The starting design is an 82-residue helical minibinder, and it has no well-defined position on its target, the bacterial transcriptional antiterminator Rof. All structures and effects described here come from computation, and none has been measured experimentally.

Rof sequence: MKSDYVPIACLLHEQFEYAVLKRAWLELVWRDEMGLELHGKVRPTDVYTQAGAEYLQGVTESDERVKIRLDLIGEARWGDSGEAFEGWDRPACRKPDSQD

Starting binder sequence: QSLEEIVYYLYKKKNKKEMIEIAKYIFSKYADRDEDYYELKEFLEENLEEFEEEDPEVREEKKLRYLYRILRFLIRKIARAQ

Each variant applies one or more swaps to the working design, meaning the best binder so far, and is compared with it. Swaps always refer to binder residues.

## Variant 1: F51D+K77N

F51 lies in a loop and K77 in helix 4, and neither has an identifiable partner on Rof. With F51D+K77N, predicted binding is weaker. The binder's placement remains uncertain, so no contact explains the loss, and both swaps are dropped.

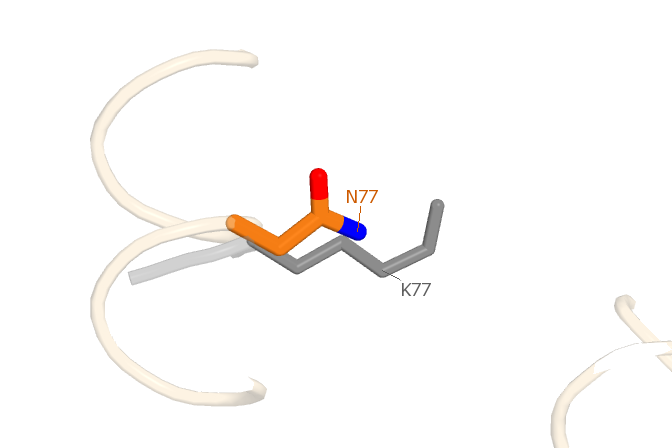
K77N, with the old side chain in gray and the new in orange; Rof residues, blue in close-ups, are too distant to appear here. Each close-up shows one of several predicted models, with close polar atoms joined by dashes; a bond that most other predictions lack is treated as absent in the text.

## Variant 2: E50D+F51L+R69W+R80I

These swaps alter two loop residues and replace two helix 4 arginines, all without assignable contacts. The modelled interaction gets weaker. No clear binding mode emerges to show which swap is responsible, and the starting design stays.

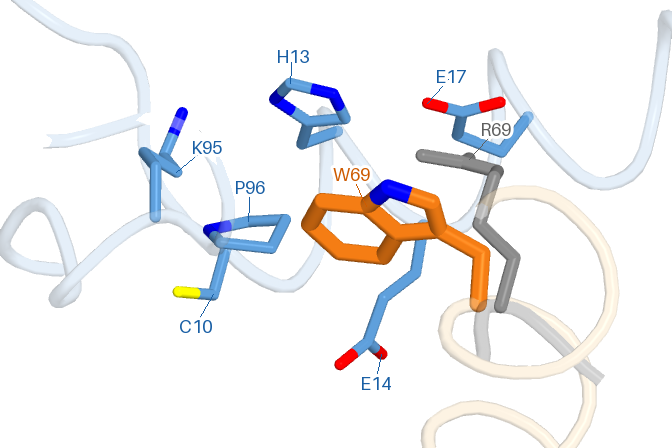
R69W, shown with Rof residues including H13, E14 and E17.

## Variant 3: E39R

E39R reverses a charge in helix 3, at a position with no established partner. Predicted binding weakens and the swap is discarded. Arginine may suit this site poorly, but there is no reliable structure to say why.

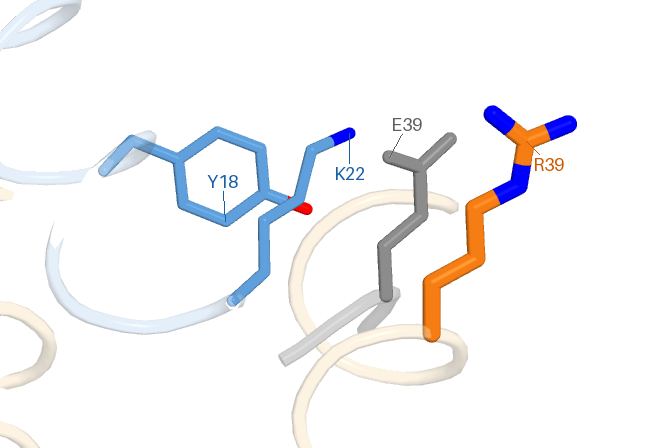
E39R beside Rof Y18 and K22.

## Variant 4: D36A+F51E+R69K+R80K

Here helix 3 loses an acid, the loop gains one, and two helix 4 arginines become lysines, again at sites with undefined contacts. The result is a weaker modelled interaction, unexplained because the binder still has no settled position. None of the swaps is kept.

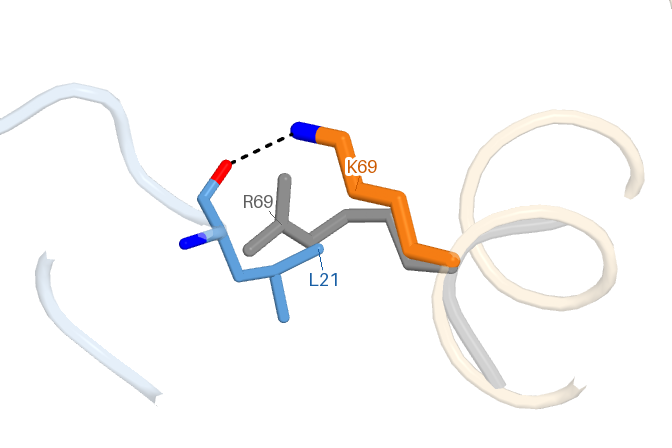
R69K with Rof L21.

## Variant 5: E39T

E39T replaces the helix 3 glutamate, still without a known partner, with a small neutral residue. Predicted binding is essentially unchanged. T39 only grazes Rof Y18, perhaps too lightly to matter, and the starting design is retained.

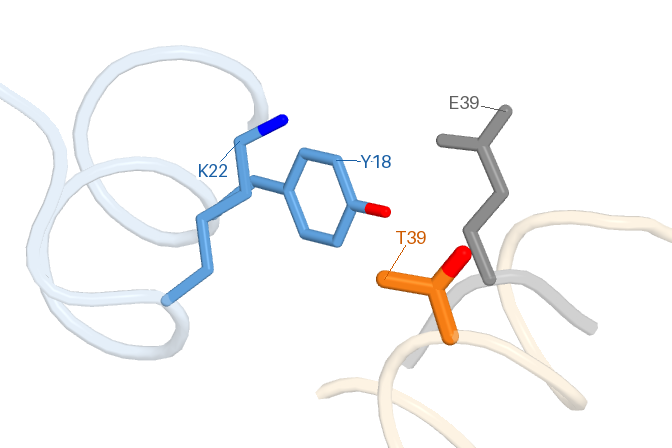
E39T with Rof Y18 and K22.

## Variant 6: F43V

F43V shrinks a bulky helix 3 residue whose contacts cannot be assigned. The modelled interaction gets stronger, and this variant becomes the working design. The binder now takes a defined position, with V43 resting against Rof K22. A plausible reading is that the phenylalanine ring keeps helix 3 from approaching the Rof helix, whereas valine fits.

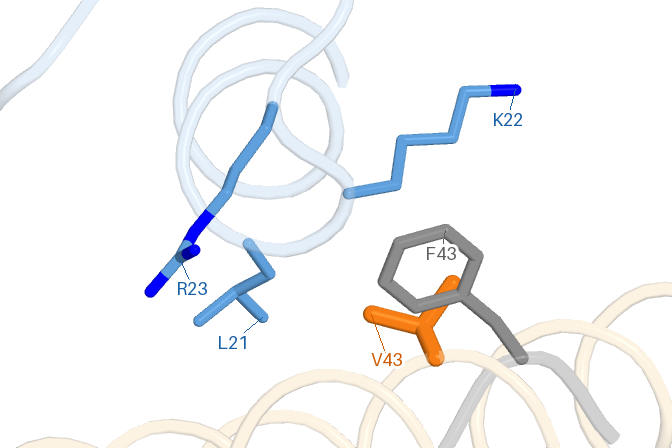
F43V beside Rof L21, K22 and R23.

## Variant 7: E4Q+Y8Q+Y66Q+R80Y

In binder helix 1, E4 has no persistent contact, while Y8 lies against Rof Q99 and hydrogen-bonds to its backbone. In helix 4, Y66 hydrogen-bonds to the backbone of Rof L21, and R80 forms a salt bridge with Rof E14. Replacing all four makes predicted binding weaker, so the variant is set aside. The binder loses its defined placement, possibly because several polar anchors disappear together.

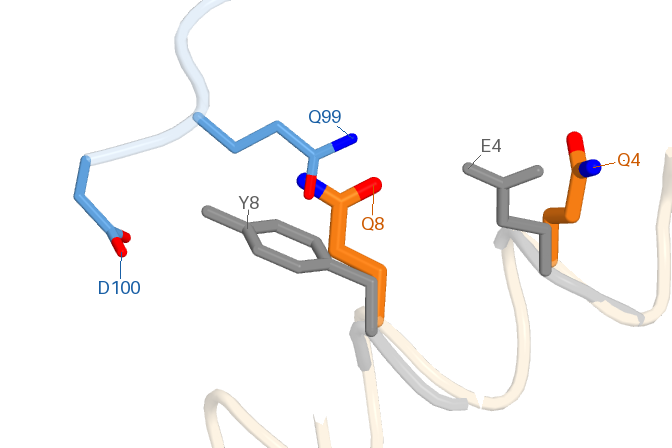
Y8Q and E4Q with Rof Q99 and D100.

## Variant 8: Y8H+V43Q+Y66V+R80Y

Before these swaps, binder Y8, V43, Y66 and R80 touch Rof Q99, K22, L21 and E14, respectively. The modelled interaction becomes much weaker, and the working design stands. No dependable binding mode remains. A polar residue at 43 and the loss of the Y66 hydroxyl may both contribute, but the four effects cannot be separated.

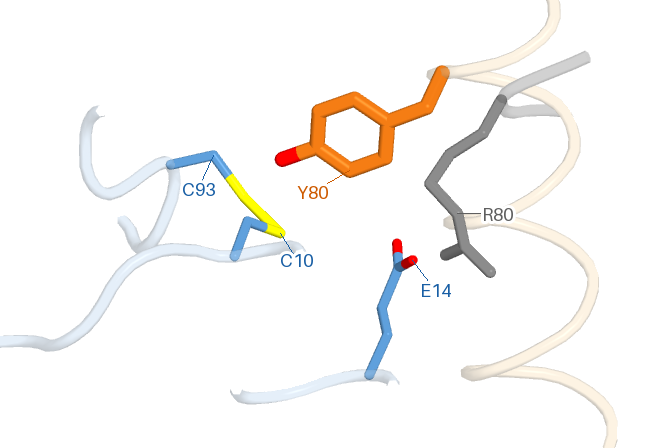
R80Y with Rof C10, E14 and C93.

## Variant 9: E39I+V43A

In helix 3, E39 hydrogen-bonds to Rof Y18 and forms a salt bridge with Rof K22, which binder V43 also touches. Predicted binding is much stronger with E39I+V43A, and both swaps are carried forward.

I39 lies against Rof K22, while A43 just brushes Rof L21 and K22. Binder L40 also reaches that lysine, R69 gains a hydrogen bond to the backbone of Rof V47, and F73 leaves Rof E14. Isoleucine probably suits the hydrocarbon stem of the lysine, and alanine may allow a closer approach, although this variant cannot divide the credit.

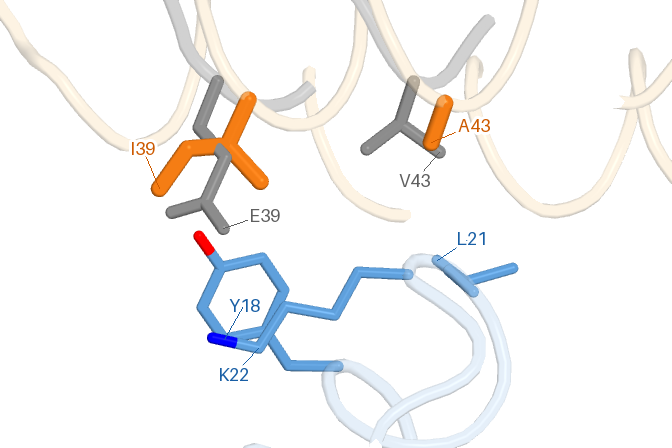
E39I+V43A with Rof Y18, L21 and K22.

## Variant 10: F73V

F73V removes a helix 4 ring that sits against Rof E17, Y18 and L21. The modelled interaction weakens sharply, so F73 stays. With valine the binder has no clear position, suggesting that a large side chain is needed to span this face of the Rof helix.

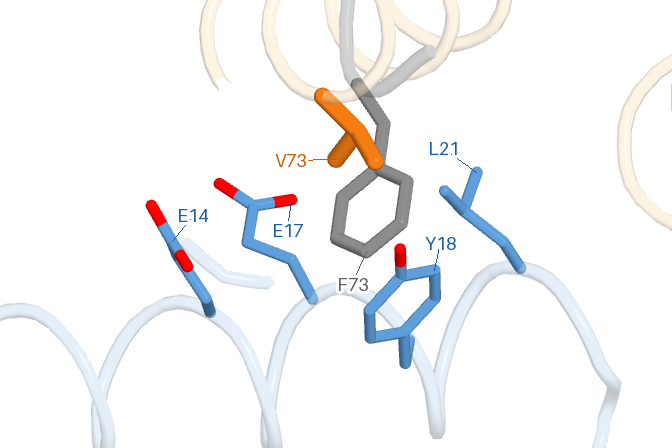
F73V with Rof E14, E17, Y18 and L21.

## Variant 11: I39K

I39K puts a positive charge where isoleucine meets Rof K22. Predicted binding is far weaker, and the swap is rejected. K39 still touches that lysine and F73 regains Rof E14, but binder N47 loses its hydrogen bond to Rof R23. Repulsion between the lysines is a likely cost, consistent with E39R.

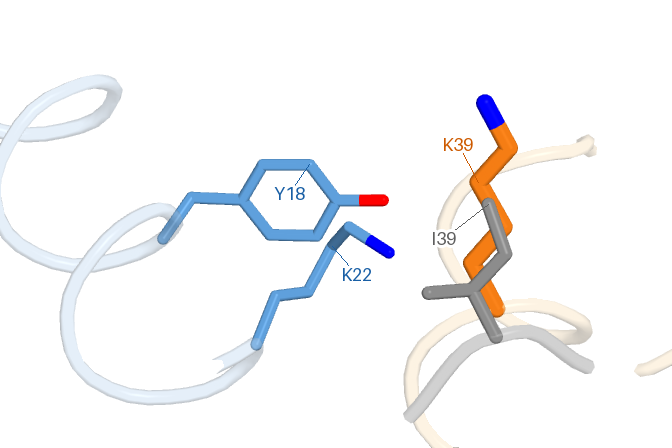
I39K beside Rof Y18 and K22.

## Variant 12: I70L

I70, in helix 4, rests on Rof L21, and I70L changes only its branching. The modelled interaction gets much weaker, and isoleucine is kept. L70 still touches Rof L21, but binder L40 loses Rof K22 and F73 picks up Rof E14. The altered shape may disturb how the helices sit, though these modest changes do not fully explain so large a loss.

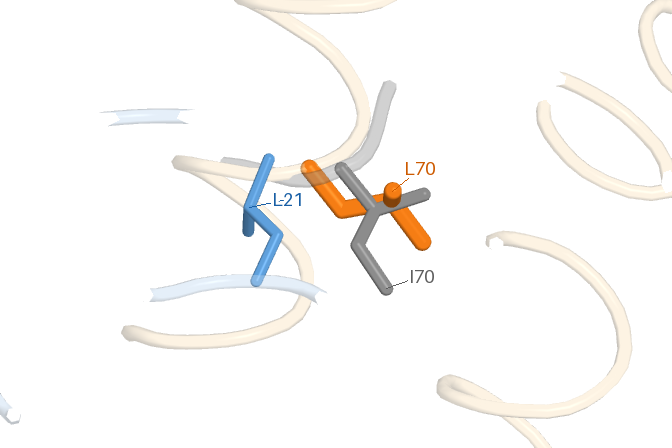
I70L beside Rof L21.

## Variant 13: K16V+Y25E+R69Y+K77M

R69 forms salt bridges with Rof E17 and D46 and a hydrogen bond to the backbone of Rof V47. Binder K16 and Y25 in helix 2, and K77 in helix 4, make no lasting contact. Together the swaps give stronger predicted binding, and all four enter the working design.

Y69 keeps the backbone hydrogen bond and lays its ring against Rof E17 and L21. The binder shifts: Y8 and Y11 reach Rof P96 and S98, and N47 bonds to the backbone of Rof L21, while D36 and L40 lose packing against the Rof helix. Tyrosine's mix of nonpolar surface and hydrogen bonding is the likeliest cause, since the other new residues stay off the interface, but it is not tested alone.

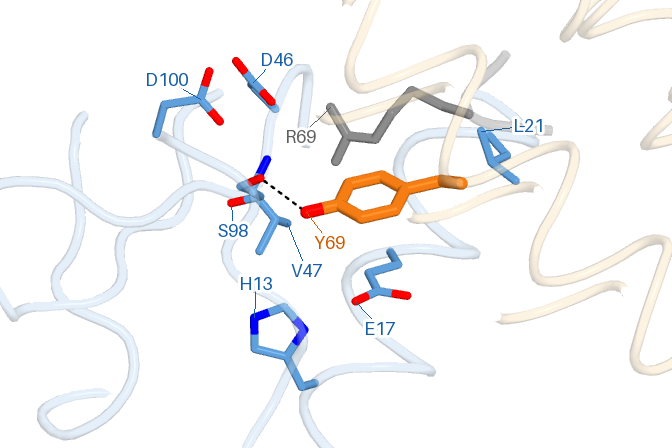
R69Y with Rof residues including E17, L21, D46 and V47.

## Variant 14: E50W+Y66V+Y69N+R76H

Binder E50 and R76 form salt bridges with Rof R23 and E14, respectively. Y66 and Y69 together cover Rof E17, V20 and L21, and each hydrogen-bonds to the target backbone. After the swaps, predicted binding is far weaker, and the variant is abandoned. The binder's position becomes uncertain, plausibly through loss of both rings, although the salt bridges may matter too.

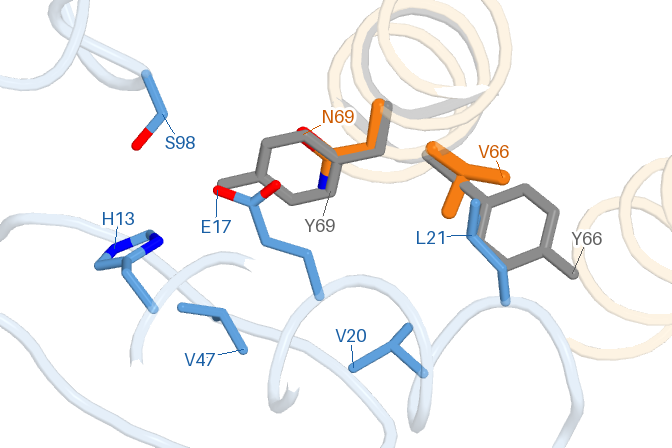
Y69N and Y66V with Rof residues including E17, V20, L21 and V47.

## Variant 15: A43N+Y68L

A43 makes only glancing contact with Rof L21, and Y68 in helix 4 has no regular partner. This pair of swaps greatly weakens the modelled interaction and is not kept. No defined binding mode survives. Asparagine may be too large or polar for position 43, though Y68L could instead affect the binder's own fold.

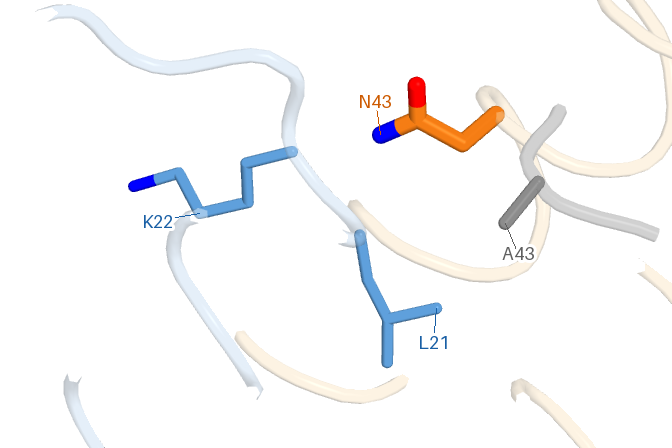
A43N beside Rof L21 and K22.

## Variant 16: I39E

I39 now lies against Rof Y18 and K22, and I39E restores the original glutamate. Predicted binding becomes much weaker, so isoleucine remains. E39 forms a salt bridge with Rof K22 and the binder shifts, gaining another between its R80 and Rof E14 but losing packing on Rof P96 and S98 and the bond from N47 to Rof L21. This single swap suggests that nonpolar packing at 39 is worth more than charge pairing.

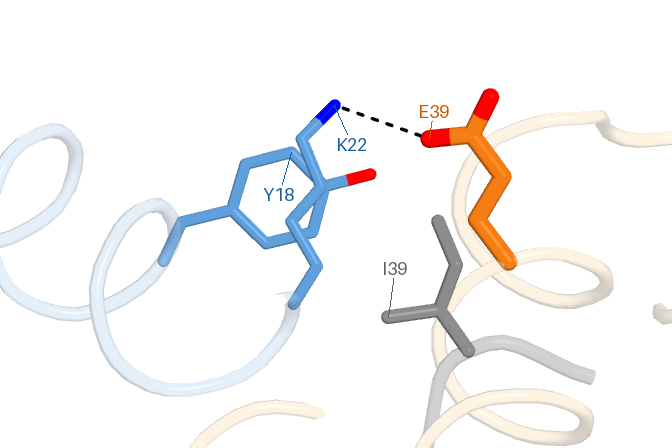
I39E with Rof Y18 and K22.

## Variant 17: D36L

D36, in helix 3, hydrogen-bonds to Rof Y18, and D36L substitutes a nonpolar side chain of similar shape. The modelled interaction gets stronger, and the swap joins the working design. L36 packs against Rof Y18 and the binder shifts, bringing its E35 onto the same ring and I39 and L40 onto Rof L21. Contacts with Rof P96 and S98 are lost, as is the bond from N47 to Rof R23. A more continuous hydrophobic face on helix 3 apparently outweighs these losses.

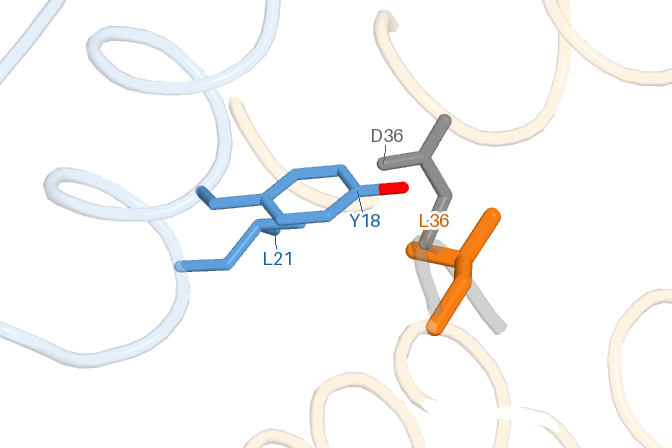
D36L with Rof Y18 and L21.

## Variant 18: R65E+R72T

In helix 4, the binder's R65 sits near the like-charged R65 of Rof, and R72 forms a salt bridge with Rof D46. With R65E+R72T, predicted binding is far weaker, and the swaps are dropped. The binder no longer has a reliable placement. Losing the salt bridge may outweigh any relief of repulsion, but neither swap is tested separately.

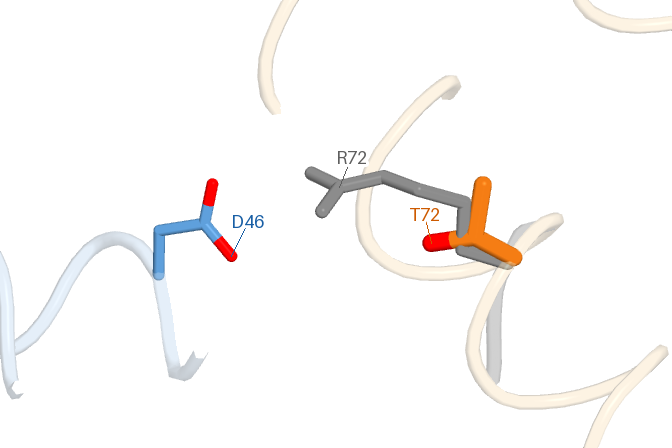
R72T with Rof D46.

## What Rof asks of a binder

The best design is variant 17, which carries K16V+Y25E+D36L+E39I+F43A+R69Y+K77M relative to the start. Its modelled interface is well defined, and its predicted binding is much stronger than the starting design's.

Final binder sequence: QSLEEIVYYLYKKKNVKEMIEIAKEIFSKYADRDELYYILKEALEENLEEFEEEDPEVREEKKLRYLYYILRFLIRMIARAQ

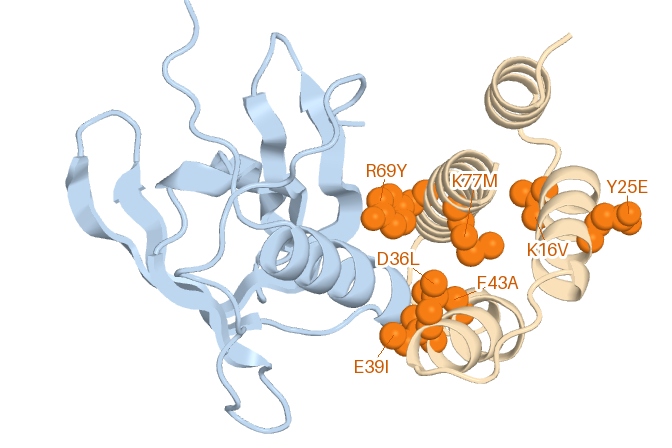
The final complex, with Rof in pale blue, the binder in pale orange and the side chains that differ from the start as orange spheres.

The predictions favor a binder whose helices 3 and 4 enclose Rof L21 and the neighboring Y18 and K22. On helix 3, they favor aliphatic side chains at 36 and 39, alongside L40, and a small nonpolar residue at 43. On helix 4, they favor isoleucine at 70 and a large ring at 73, with tyrosines at 66 and 69 supplying both packing and hydrogen bonds, though the tyrosines are tested only in combined swaps. Polar contacts border this core in the final model: binder N47 and Y66 bond to the backbone of Rof L21, Y69 bonds to Rof E17, and R72 and R76 pair with Rof D46 and E17, respectively.

The predictions disfavor either charge at binder position 39, phenylalanine at 43, leucine at 70 and a small residue at 73. Less certainly, they also argue against polar residues at 43 and against removing the interface tyrosines or R72.